# Mutating a nanobody against a DUF29 domain-containing protein

The target was a DUF29 domain-containing protein from Morganellaceae.

Target sequence: MSNASKMYHHIKEHIESVRKVSRTGFVENGVTDMVINRACLILSLEYLLSDYRQKHSTVFNALNGKDALIHLVINKYNWLISDVRKMSLNDLLLAITDELSFTKLPDECKNFLSSIHYDKYHNCFEDFPDEEWDTSISQLYL

Starting nanobody, numbered sequentially along the chain: QVQLQESGGGLVQAGGSLRLSCAASGSSISNDDVGWYRQAPGKQREFVAISDGVTAKYAGSVKGRFTISRDNAKNTVYLQMNSLEPEDTAVYYCNVFNVDNSYWGQGTQVTVSA

Modelled complex:
């Protein structure tokens, strides 16, 4: 399977671990859809930030982890860094909703998302715990 | 439906080696990806290794010491664990997955004494 598929599986497993979703036995269908939606969001975000780092990082600042997202928001809106650093992950993702549109995503990500029919999964978790986004996962695949 | 059964766990002294096996039944796993995860008491489940049969990826804490492999003729996944440390003590779970499905074994205990 592709790197996108392996990373998606790893991200999905991590979400299930954080949310304490049973990996053996019964899982509610609504929870399954929300996990898939969240995994697709994090996958898309990691591909977006990987491209962003390639264009904007320097030998002095690799824009590791969440710093790439913070820098993207500052660069897009010219808001104060101190204000952006206080924003929740949900608010940061809201601010970049247009950057996560399907047509803007890298081809490898788009091809994978299409292959699983990602657009069928509309149910979303209302909260976004910081630990659900493990930024070290993408380092294995991107 | 794929059913997975891990074996090969046990008690070993630090610096020792173990080889875990994960036998699959029900369907061939030759076209699936495989992985190993572990969970120590009171901790979250932790990624160990993943492979598509051509390449493999490892957690930083086990890289260079652990090797994931498979034997498609035996429908079996392996984890070779060398240079074991007490911190490797956990229940180890085999995972087989594709785009549509993810299957897990029941786990096998590995205990590494100082």
């Amino acid at each position: 399977m592709s790197n996108a598929s392996k990373m998606y599986h790893h991200i999905k497993e991590h979400i299930e671990s954080v949310r304490k979703v049973s990996r053996t036995g019964f899982v509610e269908n609504g929870v399954t859809d929300m996990v898939i939606n969240r995994a697709c969001l994090i996958l898309s975000l990691e591909y977006l930030l990987s491209d962003y780092r390639q264009k904007h990082s320097t030998v002095f600042n690799a824009l590791n982890g969440k710093d790439a997202l913070i820098h993207l928001v500052i660069n897009k809106y010219n808001w104060l860094i101190s204000d952006v650093r206080k924003m929740s992950l949900n608010d940061l993702l809201l601010a970049i909703t247009d950057e996560l549109s399907f047509t803007k995503l890298p081809d490898e990500c788009k091809n994978f998302l299409s292959s699983i029919h990602y657009d069928k999964y509309h149910n979303c978790f209302e909260d976004f715990p910081d630990e659900e986004w493990d930024t070290s996962i993408s380092q294995l695949y991107l | 439906q794929v059913q997975l059964q891990e074996s090969g766990g046990g008690l070993v002294q630090a610096g020792g080696s173990l080889r875990l096996s994960c036998a699959a039944s029900g369907s061939s796993i030759s076209n699936d990806d495989v992985g190993w995860y572990r969970q120590a008491p009171g901790k979250q489940r932790e990624f160990v290794a993943i492979s598509d049969g051509v390449t493999a990826k490892y957690a930083g804490s086990v890289k260079g010491r652990f090797t994931i492999s498979r034997d498609n003729a035996k429908n079996t996944v392996y984890l070779q664990m060398n240079s074991l440390e007490p911190e490797d003590t956990a229940v180890y779970y085999c995972n087989v997955f594709n785009v549509d499905n993810s299957y897990w074994g029941q786990g096998t205990q590995v205990t590494v004494s100082a």

All structures and changes in binding described here were predicted by computation, and none was observed in an experiment.

## Round 1: F97W

F97W, in the nanobody's CDR3, scored below the starting design. Phe97 had rested against the target's Met1 and His9, but with tryptophan the complex could not be modelled with confidence. The larger ring may have been too bulky for the site.

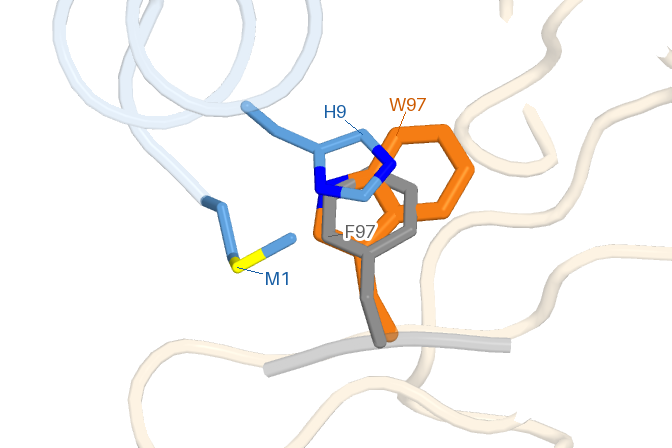
F97W near target Met1 and His9, with the old side chain gray, the new one orange and target residues blue. Only one of the repeated predictions is pictured each time, with dashes for its possible hydrogen bonds; the text goes by what most predictions agree on, which may be fewer bonds.

## Round 2: F97T

F97T scored far below the starting design, again without a reliable binding arrangement. Threonine is short and polar, and probably could not replace the nonpolar surface that phenylalanine had offered to target Met1 and His9.

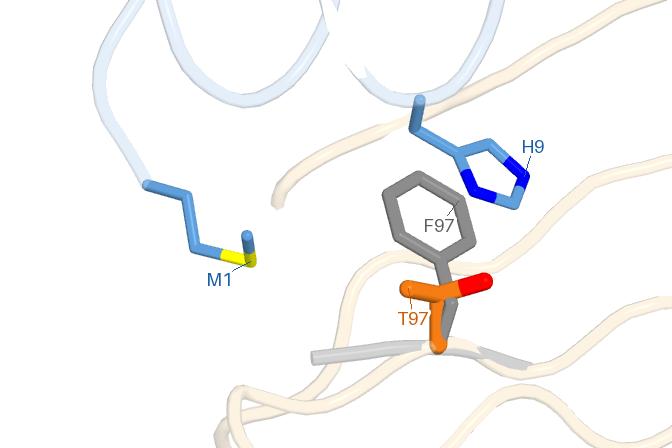
F97T, laid onto the earlier design's pose, with target Met1 and His9.

## Round 3: K57V

K57V, in CDR2, was superior by the score and became the incumbent. Lys57 had leaned on the target's Leu140 and hydrogen-bonded to its backbone. Valine gave up that bond but touched both Leu140 and Tyr141, suggesting that this hydrophobic end of the target suited a compact nonpolar partner. Elsewhere, nanobody Phe97 lost contact with target Met1.

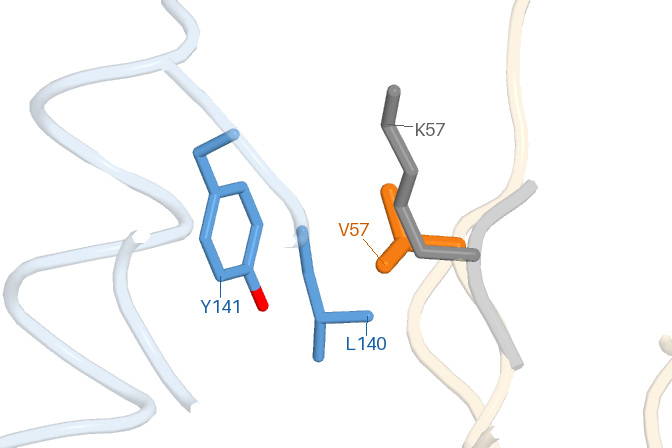
K57V beside target Leu140 and Tyr141.

## Round 4: I50L

I50L, in CDR2, scored level with the incumbent and was not kept. Isoleucine had contacted target Lys6 and His10, whereas leucine held only Lys6. Nanobody Arg45 gained a backbone hydrogen bond with target Ser17, which may have offset the loss.

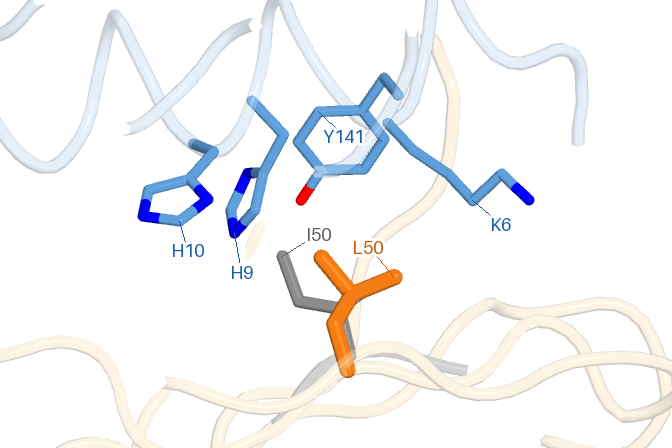
I50L among target Lys6, His9, His10 and Tyr141.

## Round 5: D52I

By the score, D52I was far inferior to the incumbent. Asp52, in CDR2, had lain against target Lys6 and formed a salt bridge with it. Isoleucine cannot pair with a positive charge, and the variant had no dependable pose, so the bridge was probably an important anchor.

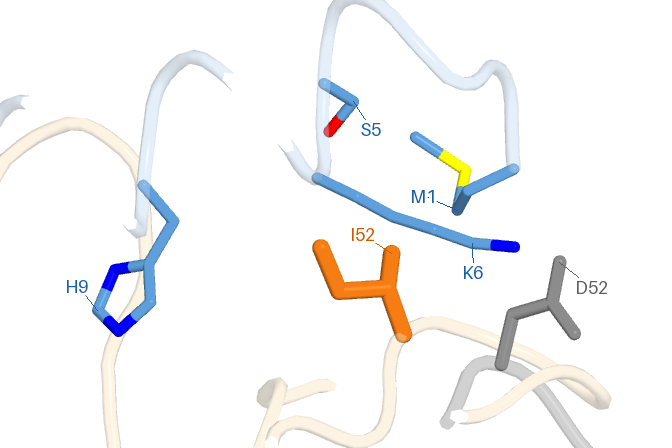
D52I with target Met1, Ser5, Lys6 and His9.

## Round 6: D33F+I50Y+N98T

D33F+I50Y+N98T, one mutation in each CDR, scored below the incumbent. Phe33 extended the aspartate's contact with target Met1 to Ser5 and Lys6. Tyr50 kept target His10 but lost Lys6, and Thr98 made a backbone hydrogen bond with target His9 where asparagine had only grazed Met1. Two new aromatic rings may have crowded the target helix, but no single mutation could be blamed.

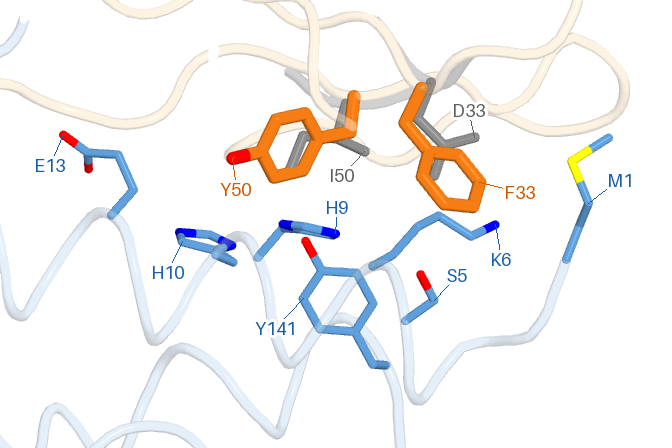
D33F and I50Y near target Met1, Ser5, Lys6, His9 and His10.

## Round 7: V99L

V99L left the score essentially unchanged, and the incumbent stayed. The longer CDR3 side chain kept valine's contact with target Ile116 and also reached Phe112, while nanobody Asp33 lost target Met1. The added hydrophobic contact brought no net predicted benefit.

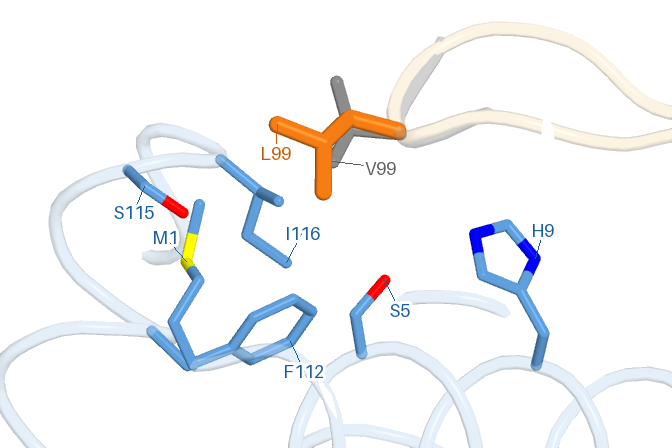
V99L near target Phe112, Ser115 and Ile116.

## Round 8: G53D+T55S+S102T

G53D+T55S+S102T scored above the incumbent, and all three mutations were carried forward. In CDR2, position 53 had no consistent target contact before or after, and Ser55 preserved threonine's hydrogen bond to target Lys6. In CDR3, Thr102 brushed target His9 and Lys12, where serine had made no stable contact. These small differences neither explained the gain nor showed which mutation produced it.

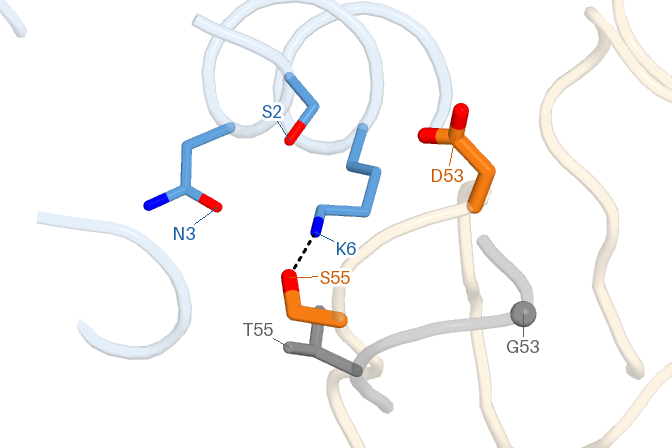
G53D and T55S near target Ser2, Asn3 and Lys6.

## Round 9: Y58R

Y58R, in CDR2, tied with the incumbent and was set aside. Tyrosine and arginine each only skimmed target Leu140, so the position seemed too peripheral for its chemistry to matter much. Nanobody Asp52 picked up a contact with target Met1.

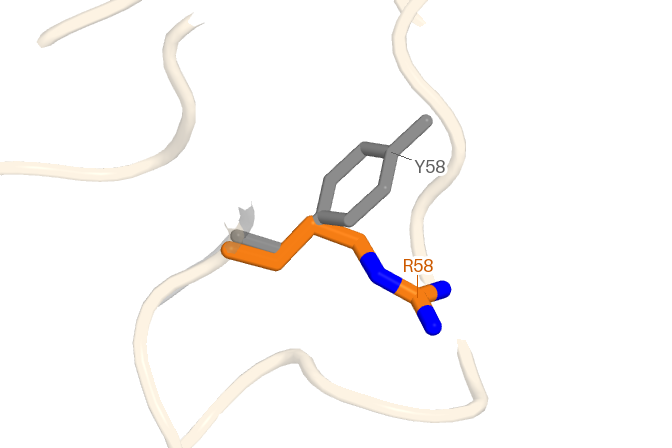
Y58R, with no target residue close enough to be drawn.

## Round 10: F97L

With F97L, the design scored about the same as the incumbent, which kept Phe97. Leucine sat against target His9 as phenylalanine had. Taken with the tryptophan and threonine results, this suggested a need for a medium-sized hydrophobic side chain, aromatic or not.

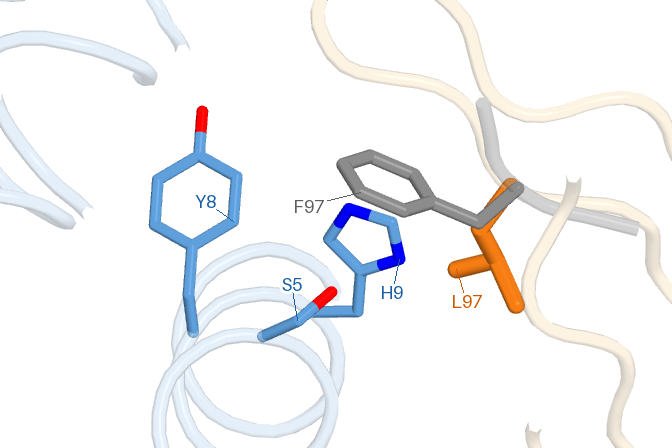
F97L beside target Ser5, Tyr8 and His9.

## Round 11: D100E

D100E, in CDR3, proved superior by the score and became the incumbent. Aspartate had made no lasting target contact. Glutamate lay against target Ile36 and Tyr121, hydrogen-bonded to Tyr121 and formed a backbone hydrogen bond with Lys12. Neighbouring nanobody Val99 also gained a backbone hydrogen bond with target Tyr8. With the charge unchanged, the extra methylene probably supplied the reach needed to seat the loop.

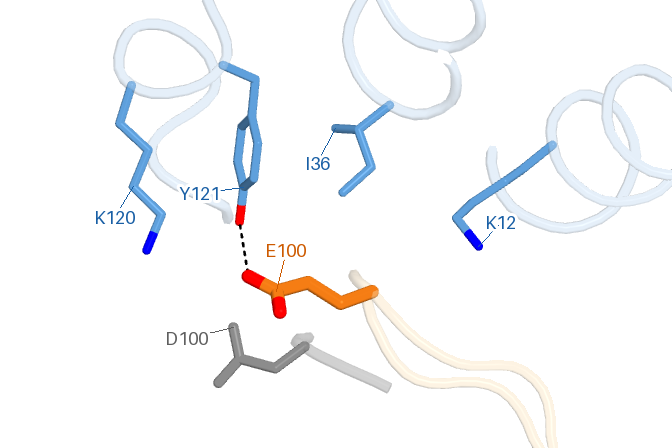
D100E among target Lys12, Ile36, Lys120 and Tyr121.

## Round 12: S55N

S55N scored below the incumbent. Serine's hydrogen bond to target Lys6 gave way to a marginal contact, and the nanobody shifted on the target. Its Asp33 lost hydrogen bonds to target Ser5 and His9, along with its packing against His9, and touched Met1 instead. Since threonine and serine had both bonded to Lys6, a hydroxyl on a short side chain seemed to fit better than an amide.

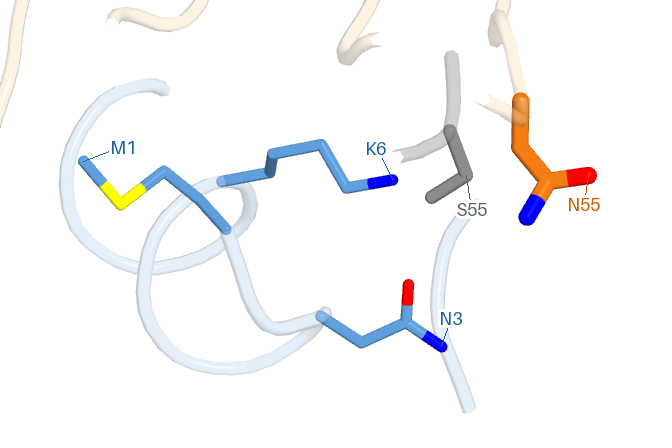
S55N near target Met1, Asn3 and Lys6.

## Round 13: I50M

I50M was far inferior by the score. Methionine contacted target Lys6 and Tyr141, just as isoleucine did in the incumbent, but the pose moved. Nanobody Asp33 traded its hydrogen bonds to target Ser5 and His9, and its packing on His9, for contacts with Met1 and Lys6. Framework Gln44 met target Val18. The longer, unbranched side chain may have disturbed how the nanobody sat on the helix.

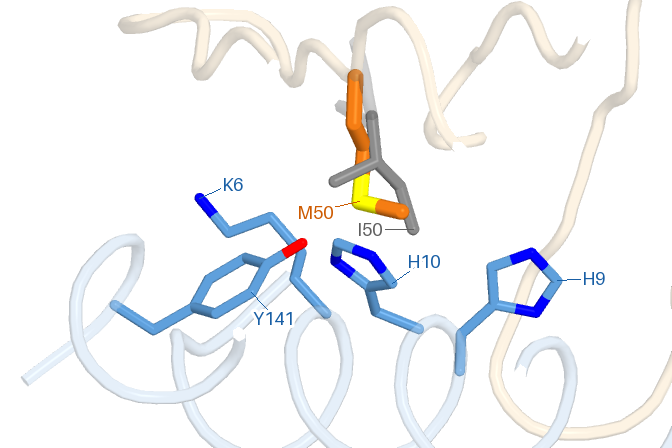
I50M with target Lys6, His9, His10 and Tyr141.

## Round 14: N98E

N98E, in CDR3, scored above the incumbent and replaced it. Asn98 had made a backbone hydrogen bond with target His9, whereas glutamate only brushed that residue. Nanobody Asp33 also lost its hydrogen bond to His9. The contacts therefore did not account for the improvement.

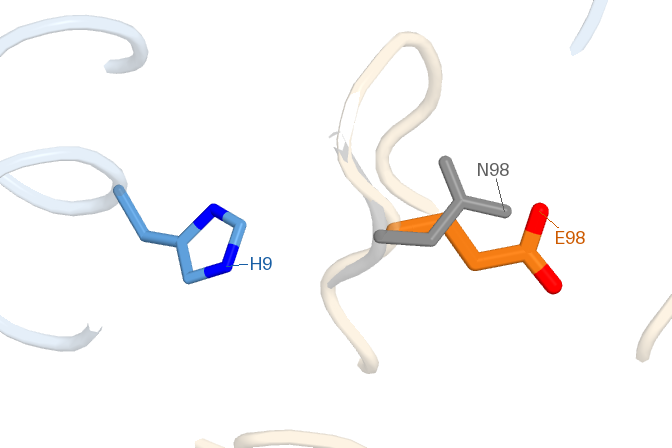
N98E beside target His9.

## Round 15: I50A

I50A was inferior to the incumbent by the score. Alanine lost isoleucine's contact with target Tyr141 and scarcely reached Lys6, although nanobody Val57 now touched Lys6. The methyl group probably left the space underfilled. Alongside the leucine and methionine results, this pointed to a branched side chain of about isoleucine's size.

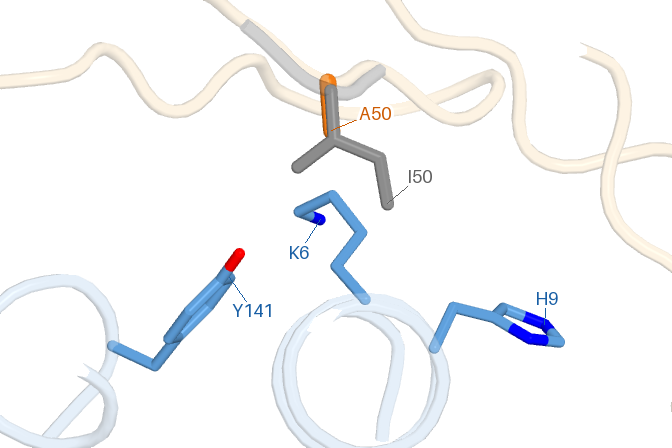
I50A near target Lys6, His9 and Tyr141.

## Round 16: V54E

The score hardly moved with V54E, which was not adopted. This CDR2 valine had no regular target partner, and glutamate only grazed target Met1. The new charge apparently found little to interact with.

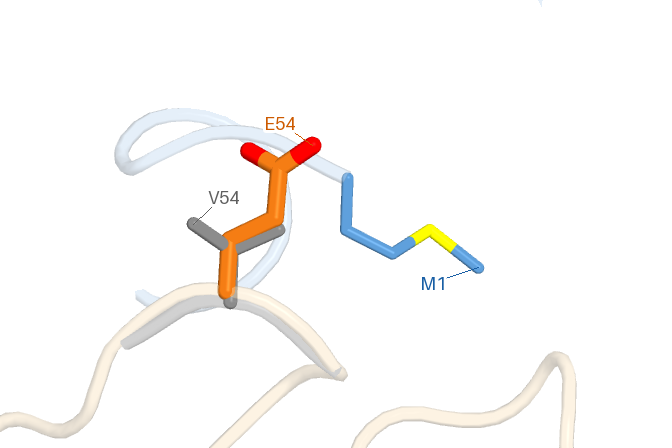
V54E near target Met1.

## Round 17: E98T+V99P+N101D

E98T+V99P+N101D, all in CDR3, scored below the incumbent. Position 98 still only brushed target His9. Pro99 lost valine's contact with target Ile116 and its backbone hydrogen bond with Tyr8, and Asp101 lost asparagine's faint contact with target Lys12. Nanobody Glu100 lost its bonds with target Lys12 and Tyr121 and its contact with Ile36, though nanobody Asp33 regained its bond to His9. Proline restricts the backbone and has no amide hydrogen, so it could have reshaped the loop, but it was not tested alone.

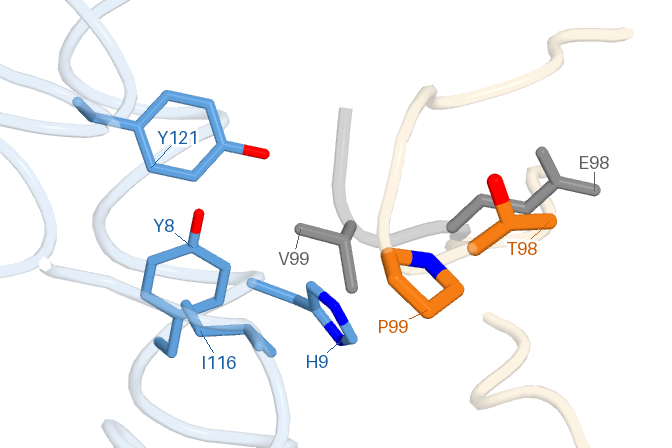
E98T and V99P near target Tyr8, His9, Ile116 and Tyr121.

## Round 18: Y103F

Y103F scored on a par with the incumbent and was not kept. Neither ring at this CDR3 position engaged the target consistently, so the hydroxyl seemed dispensable. Nanobody Asp33 recovered its hydrogen bond to target His9 without a net predicted gain.

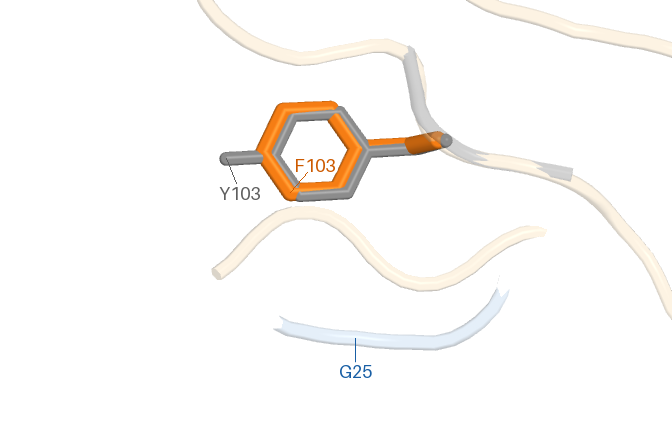
Y103F near target Gly25.

## The final design

The best design was the incumbent from round 14, carrying G53D+T55S+K57V+N98E+D100E+S102T. It scored far above the starting nanobody, and its interface was predicted with confidence.

Final sequence: QVQLQESGGGLVQAGGSLRLSCAASGSSISNDDVGWYRQAPGKQREFVAISDDVSAVYAGSVKGRFTISRDNAKNTVYLQMNSLEPEDTAVYYCNVFEVENTYWGQGTQVTVSA

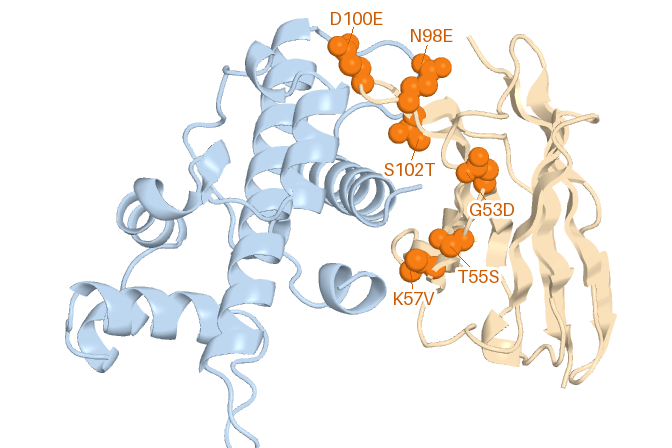
The final complex, with the target pale blue, the nanobody pale orange and side chains that differ from the start as orange spheres.

## What the predictions favor against this target

The predictions favored a binder that gripped the target's N-terminal helix, especially Lys6 and His9. Around Lys6, they called for an acidic side chain at nanobody position 52, a small hydroxyl side chain at 55 and isoleucine or leucine at 50. Target His9 suited phenylalanine or leucine at nanobody position 97. Nanobody Asp33 also lay against His9 and hydrogen-bonded to Ser5.

Two flanking patches added support. Target Leu140 and Tyr141 favored nonpolar valine over lysine at nanobody position 57. On the CDR3 side, glutamate at 100 reached target Lys12, Ile36 and Tyr121, while valine or leucine at 99 covered Ile116. Glutamate was also preferred to asparagine at 98, for no evident structural reason.

The nanobody's framework contributed contacts that were never tested by mutation: Phe47 with target His10 and Leu140, Tyr37 with Glu13, and Trp104 with Glu13 and Arg23. Nanobody Arg45 remained close to the like-charged target Arg23.

The predictions argued against isoleucine in place of the charge at nanobody position 52, asparagine at 55, methionine or alanine at 50, and tryptophan or threonine at 97. Aromatic rings at 33 and 50 and proline at 99 were suspect, but appeared only in combinations. The mutations tried at peripheral positions 54, 58 and 103 made little difference to predicted binding.